# Tuning a minibinder against an archaeal PUA-like domain

A glycine sits on a strand of this target, between two leucines, with its backbone available to pair with a strand from another protein. The target is an rRNA small subunit methyltransferase F RNA-binding PUA-like domain-containing protein from the DPANN group, and the sequence may cover only one domain.

Target sequence: MGSMMQSLKILNKKEIKKISALLKRQFGFEKSLGYVFLMNNKSRIFLITGAISGIDMANLRINSLGLYFGEISSSQIRLSIEGSQLIGKDSKNIIELDEKEAKEWLGGIDISKKIDSRGFVLLRHKRDFLGCGKAVDNKILNYVPKNRRLRASS

Starting minibinder, 65 residues: MTIKELFDLLKEFAAKNGLSFHESFYSDPRVKRLFEKPDYEIEDSELEEIFKIVGEFGFFVIRRE

Predicted structure:
């Protein structure tokens, strides 16, 4: 993602409403997100805060700070780890993981678990949101990026 | 800007948005090496690479030109 900020489109009100509809449908999330929404050519959504105030970024040669929120595919949104943290407290469709399951999940392993939901779900261990998985049959498919996975040894 | 100044800024941004750095960030060897020299003044030629590393963990920085 070295040049991921290149060719970013600032989303307009209509485009943001489409994302909000996905968040409502998939996760029951209905609150307003007070960010500027950006999208790249792979339909990845990035949020930059207008809340630059209170942080002295001029002295640090920084214009803006932001986070990777999620990726849109096939009329669904798959949230990043940080995206799940951002909205999780105000969301539904949350699957609780025990400590063993959370370690497996963060290690990049699919979770064997029968759940009633189908499609994208939010994963939580205690109060920590661990990202977004896809419920299919008796599994929750793992989307933790390879570089974000915790190693079991070494 | 020093390594410490950059990461303090990112921690403050995360906290203001109810976020925290994922455990994989603190485990990354490149991140660990950066933390070994918190007072190191980052050169302009290094900023893009460091921001790329940070971006791999969900937070990104847009430079002031």

All structures and binding outcomes here were computed, and none was measured in a laboratory. Each mutant was compared with the parent sequence, meaning the best design up to that point.

## Mutant 1

Phe13Tyr + His22Ser + Val31Thr was expected to be a weaker binder than the parent sequence. The binder's Phe13 had rested on target Thr49, Leu65 and Gly66, and its His22 on target Ile81 and Leu106, while Val31 had no stable contact. The mutant could not be placed reliably, so its contacts were unknown. Added polarity at these largely nonpolar patches may have been the cost.

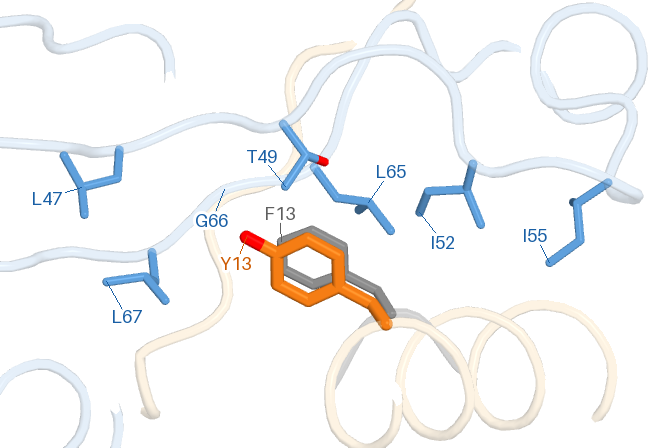
Phe13Tyr near target Thr49, Leu65 and Gly66, with the old side chain gray, the new one orange and target residues blue. Here and below, any dashes link polar atoms that lie close in one sampled model; the discussion ignores those that don't recur across predictions.

## Mutant 2

Ile42Ala + Leu47Ala + Glu56Ser also gave a weaker predicted binder. In the binder's fourth helix, the backbone of Glu56 had hydrogen-bonded to target Asn147, which serine only grazed. Ile42 and Leu47 had little or no target contact, so trimming them to alanine may instead have loosened the binder's own fold.

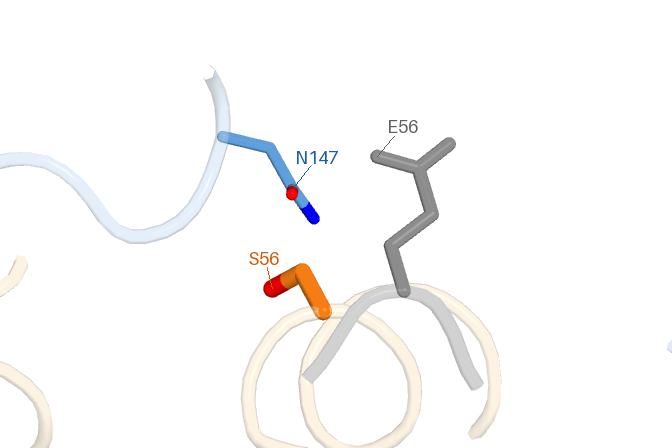
Glu56Ser beside target Asn147.

## Mutant 3

With Glu12Ser + Val54Phe, the design was expected to be a stronger binder. Serine gave up the contact that Glu12, in the first helix, had made with target Ile55, and position 54 had no stable contact before or after. The gains lay elsewhere: binder Leu19 reached target Leu67, and binder Leu47 reached target Leu60 and Ile62. This suggested an indirect effect on how the binder sat. Both substitutions entered the parent sequence.

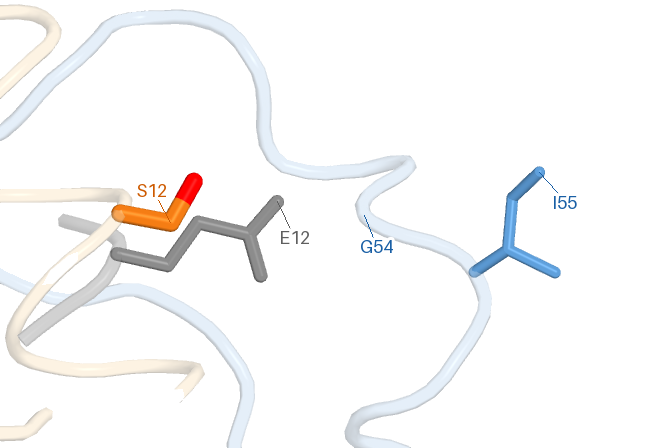
Glu12Ser near target Gly54 and Ile55.

## Mutant 4

Glu23Leu + Glu56Gln + Phe60Gln was predicted to bind more weakly. On the binder's strand, Phe60 had covered a hydrophobic patch including target Leu38, Phe46 and Ile48. Glutamine kept the backbone bond to target Gly66 but lost Leu38 and Ile48, plausibly a poor exchange. Binder Gln56 retained only its backbone bond to target Asn147, while binder Leu23 still touched target Leu150.

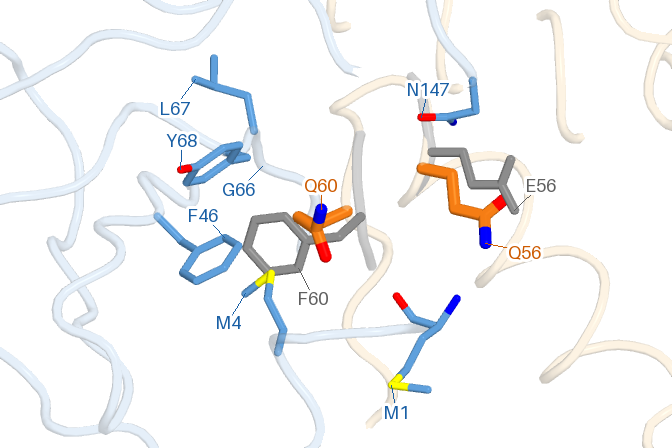
Phe60Gln and Glu56Gln with target Phe46, Gly66, Leu67 and Asn147.

## Mutant 5

Phe51Leu + Phe59Met + Val61Thr was expected to be a far weaker binder, and no dependable complex emerged. Binder Val61 had lain against target Leu65, a nonpolar neighbor likely to suit threonine less. The two phenylalanines had little or no target contact, and the separate effects could not be untangled.

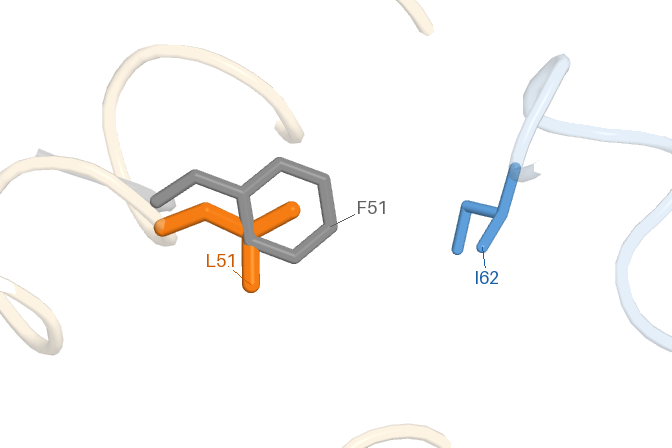
Phe51Leu near target Ile62, with the mutant laid onto the earlier design's pose.

## Mutant 6

Asn17His + His22Leu + Phe59Val produced a stronger predicted binder. Binder His17 preserved the hydrogen bond to target Tyr35 and added contact with Thr49. The loop residue Leu22 moved from target Ile81, Leu106 and Arg148 to Asp128 and Leu130. Binder Val59, a good strand former, settled against target Leu65, whereas phenylalanine had only brushed Gly66. Any of these could have helped, and all three were carried forward.

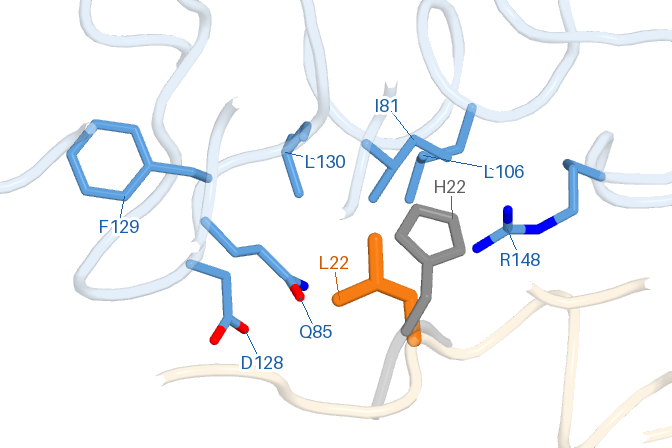
His22Leu among target Ile81, Leu106, Asp128, Leu130 and Arg148.

## Mutant 7

For Leu9Lys + Phe13Tyr + Glu23Pro, the expectation was a weaker binder. Binder Tyr13 gained a hydrogen bond to target Thr49 but lost Met57. Lys9 shifted from target Asp56 and Met57 to Gly54 and Ile55, and Pro23 exchanged target Leu150 for Leu106. Making the first helix's contact face more polar may have cost more than the new bond returned.

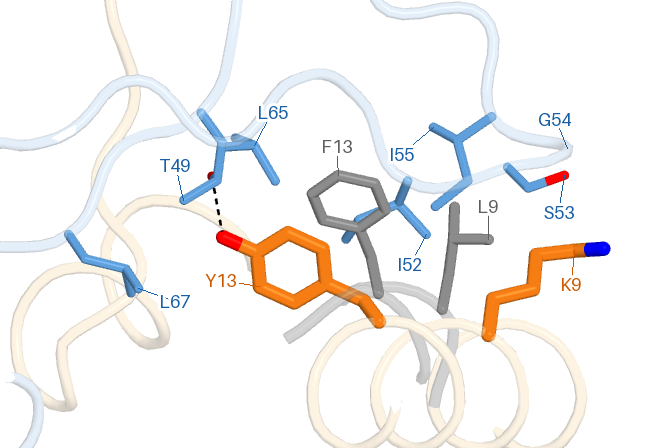
Phe13Tyr and Leu9Lys near target Thr49, Ile52, Gly54, Ile55 and Leu65.

## Mutant 8

Phe57Met + Val59Thr was expected to be a much weaker binder. Binder Phe57 had leaned on target Arg148 and bonded to it through the backbone, while Val59 had touched target Leu65. No trustworthy placement was found for the mutant. Losing an aromatic ring beside arginine, or putting a hydroxyl beside leucine, could each have contributed.

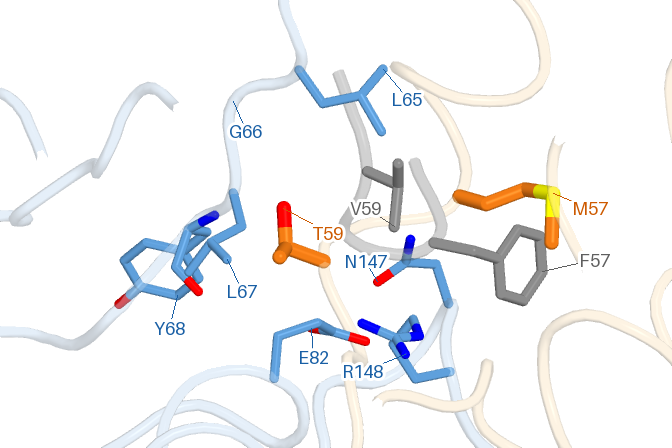
Val59Thr and Phe57Met near target Leu65, Leu67 and Arg148, with the mutant laid onto the earlier design's pose.

## Mutant 9

Arg63Gln alone made a far weaker predicted binder. Near the end of the binder's strand, Arg63 had hydrogen-bonded to the backbone of target Leu60 and lain against target Arg61. Glutamine only skimmed this region, and the backbone bond from binder Phe57 to target Arg148 also disappeared. Arginine's reach and hydrogen bonding apparently outweighed the repulsion between neighboring positive charges.

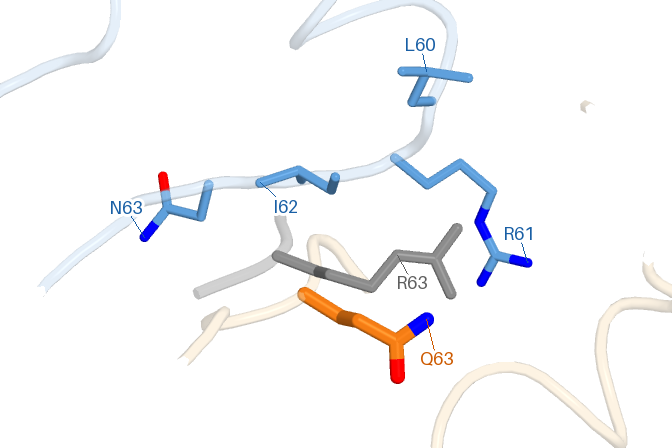
Arg63Gln beside target Leu60, Arg61, Ile62 and Asn63.

## Mutant 10

Glu65Asn was expected to be a stronger binder and became the parent sequence. The binder's last residue barely reached target Arg61 in either form. The contacts did not explain the gain, which came despite removing a negative charge near an arginine.

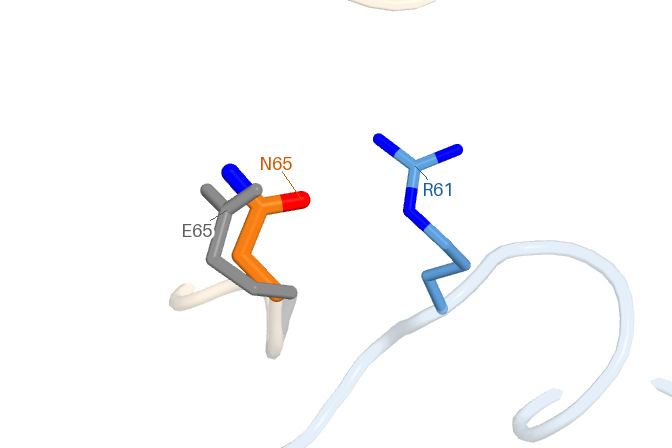
Glu65Asn near target Arg61.

## Mutant 11

A far weaker binder was predicted for Phe57Leu + Arg63Leu + Arg64His. Binder Leu57 still engaged target Arg148, and His64 kept the backbone pairing with target Arg61. Binder Leu63 touched target Ile62, but its side chain could not hydrogen-bond to the backbone of target Leu60. That loss echoed Arg63Gln and was a likely contributor.

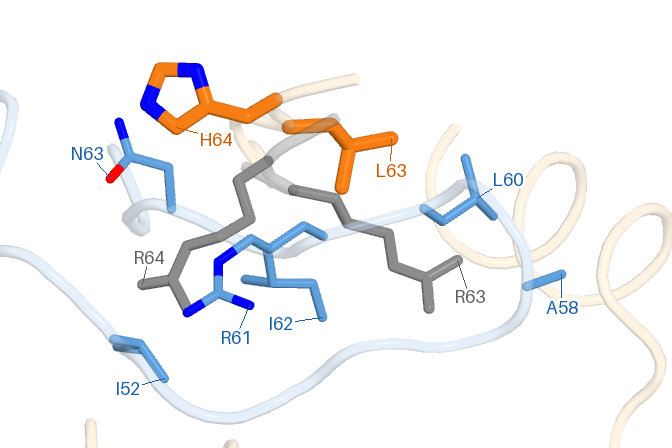
Arg64His and Arg63Leu with target Leu60, Arg61, Ile62 and Asn63.

## Mutant 12

Leu47Ile + Phe60Val was expected to be a weaker binder. Binder Ile47 still met target Leu60, and Val60 kept both the backbone bond to target Gly66 and the contact with Leu67. The binder's first helix rearranged its contacts, with Leu9 losing target Met57 and Phe13 losing Ile52. The substituted positions themselves offered no clear explanation.

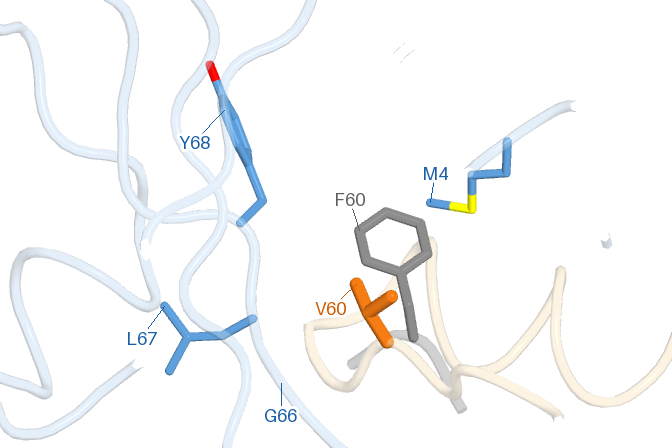
Phe60Val beside target Met4, Gly66, Leu67 and Tyr68.

## Mutant 13

Phe13Gly + Ser24Thr + Arg63Trp gave a much weaker predicted binder. Glycine, which tends to destabilize helices, gave up nearly all the target contacts of binder Phe13. Thr24 touched more of the target but lost serine's hydrogen bond to the backbone of target Arg148. Trp63 lost the bond to target Leu60, as had the earlier replacements of binder Arg63.

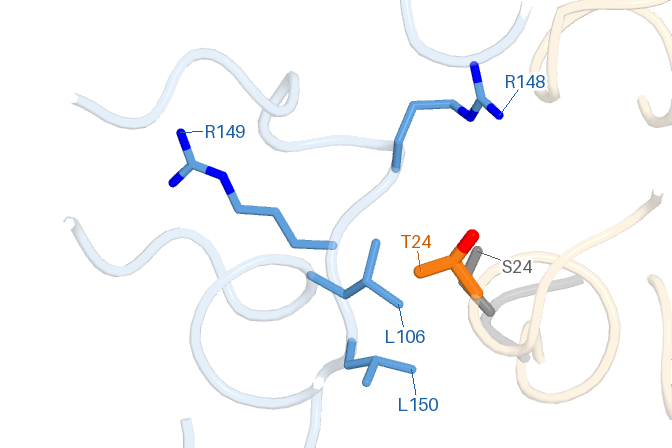
Ser24Thr among target Leu106, Arg148, Arg149 and Leu150.

## Mutant 14

Leu47Ile by itself was expected to be a weaker binder. Isoleucine kept target Leu60 and added target Ile62, but binder Phe51 traded target Ile62 for Leu65, and binder Phe13 and Leu22 lost target Met57 and Leu130, respectively. A side chain branched close to the backbone may have fitted the fourth helix less well. This substitution might also account for the outcome of mutant 12.

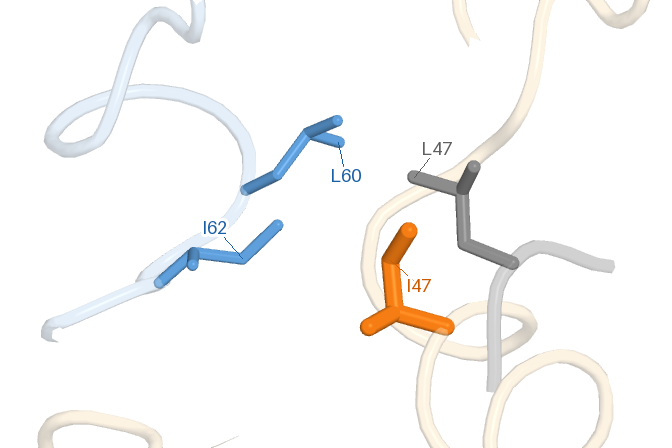
Leu47Ile beside target Leu60 and Ile62.

## Mutant 15

Phe13Ala + Leu19Ile + Glu23Pro was expected to be a stronger binder. Binder Ala13 only grazed target Ile52, Met57 and Leu65, Ile19 kept target Leu67 and Glu82, and Pro23 moved from target Leu150 to Leu106. Elsewhere, binder His17 reached target Leu67, Leu22 regained target Ile81, and Asp28 formed a salt bridge with target Arg151.

The ring at position 13 was thus dispensable here, perhaps because alanine supported the helix while letting its neighbors settle. Glu23Pro had also appeared in a weaker predicted binder, so its own effect remained uncertain. All three substitutions joined the parent sequence.

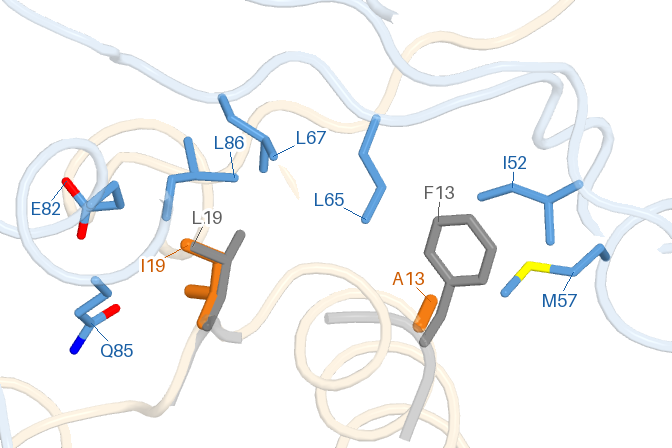
Leu19Ile and Phe13Ala with target Ile52, Met57, Leu65, Leu67 and Glu82.

## Mutant 16

Leu9Ile was expected to be about as strong a binder as the parent sequence and was not retained. Isoleucine kept target Asp56 and Met57 and added Leu60, while a few contacts elsewhere slipped away. Either hydrophobic side chain seemed adequate at this spot on the first helix.

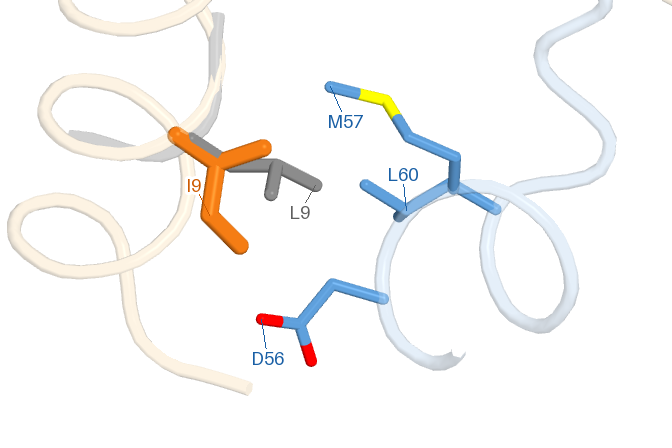
Leu9Ile beside target Asp56, Met57 and Leu60.

## Mutant 17

Ile62Lys yielded a weaker predicted binder. On the binder's strand, lysine preserved the backbone bonds to target Asn63 and Ser64 and the contact with Ile48, but lost Leu65. The salt bridge from binder Asp28 to target Arg151 also vanished. A flexible, charged side chain probably suited this hydrophobic patch less than isoleucine did.

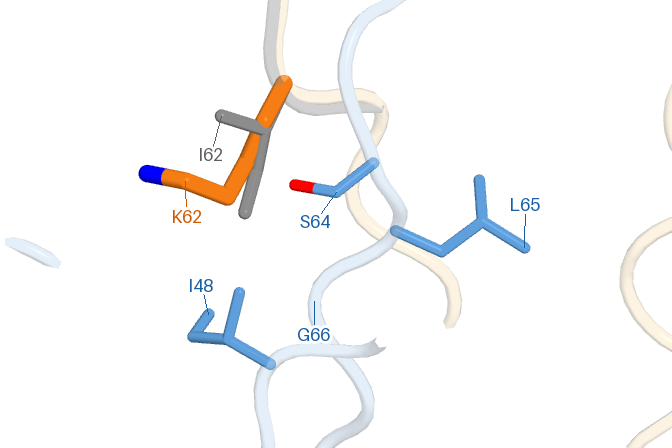
Ile62Lys near target Ile48, Ser64, Leu65 and Gly66.

## What the target wants from a binder

The best design was mutant 15, which carried Glu12Ser + Phe13Ala + Asn17His + Leu19Ile + His22Leu + Glu23Pro + Val54Phe + Phe59Val + Glu65Asn. It was expected to be a far stronger binder than the starting design, and its interface was modelled with confidence.

Final sequence: MTIKELFDLLKSAAAKHGISFLPSFYSDPRVKRLFEKPDYEIEDSELEEIFKIFGEFGVFVIRRN

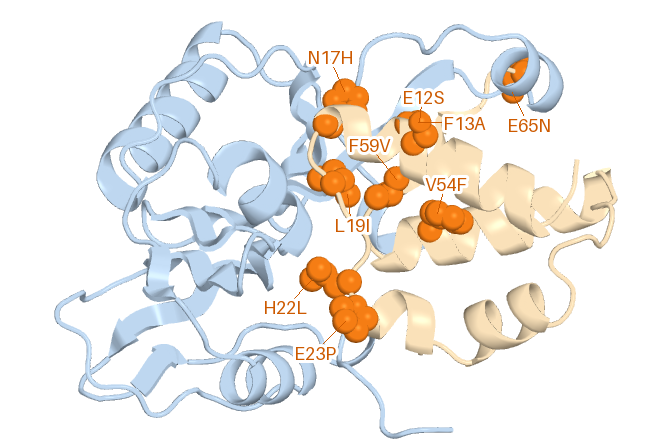
The final complex, with the target pale blue, the binder pale orange and the side chains that differ from the start shown as orange spheres.

The predictions favored a binder whose residues 58 to 64 paired backbone to backbone with target Tyr68, Gly66, Ser64, Asn63 and Arg61. Along this stretch they favored nonpolar side chains at binder Val59, Phe60, Val61 and Ile62, facing target Phe46, Ile48, Ile62, Leu65 and Leu67. The clearest preference was for binder Arg63, bonded to the backbone of target Leu60.

Around the strand, the favored design placed leucine at binder position 47 against target Leu60, and leucine or isoleucine at position 9 against target Met57. Binder His17 bonded to target Tyr35, Ile19 and Leu22 supplied hydrophobic contacts, Ser24 and Phe57 held target Arg148, and Asp28 paired with target Arg151. Most of these roles were not tested singly.

The predictions argued against replacing binder Arg63, putting lysine at position 62 or using isoleucine at position 47. More tentatively, because the substitutions came in groups, they disfavored polar residues at binder positions 9 and 59 to 61, tyrosine or glycine at 13, and loss of the aromatic ring at 57.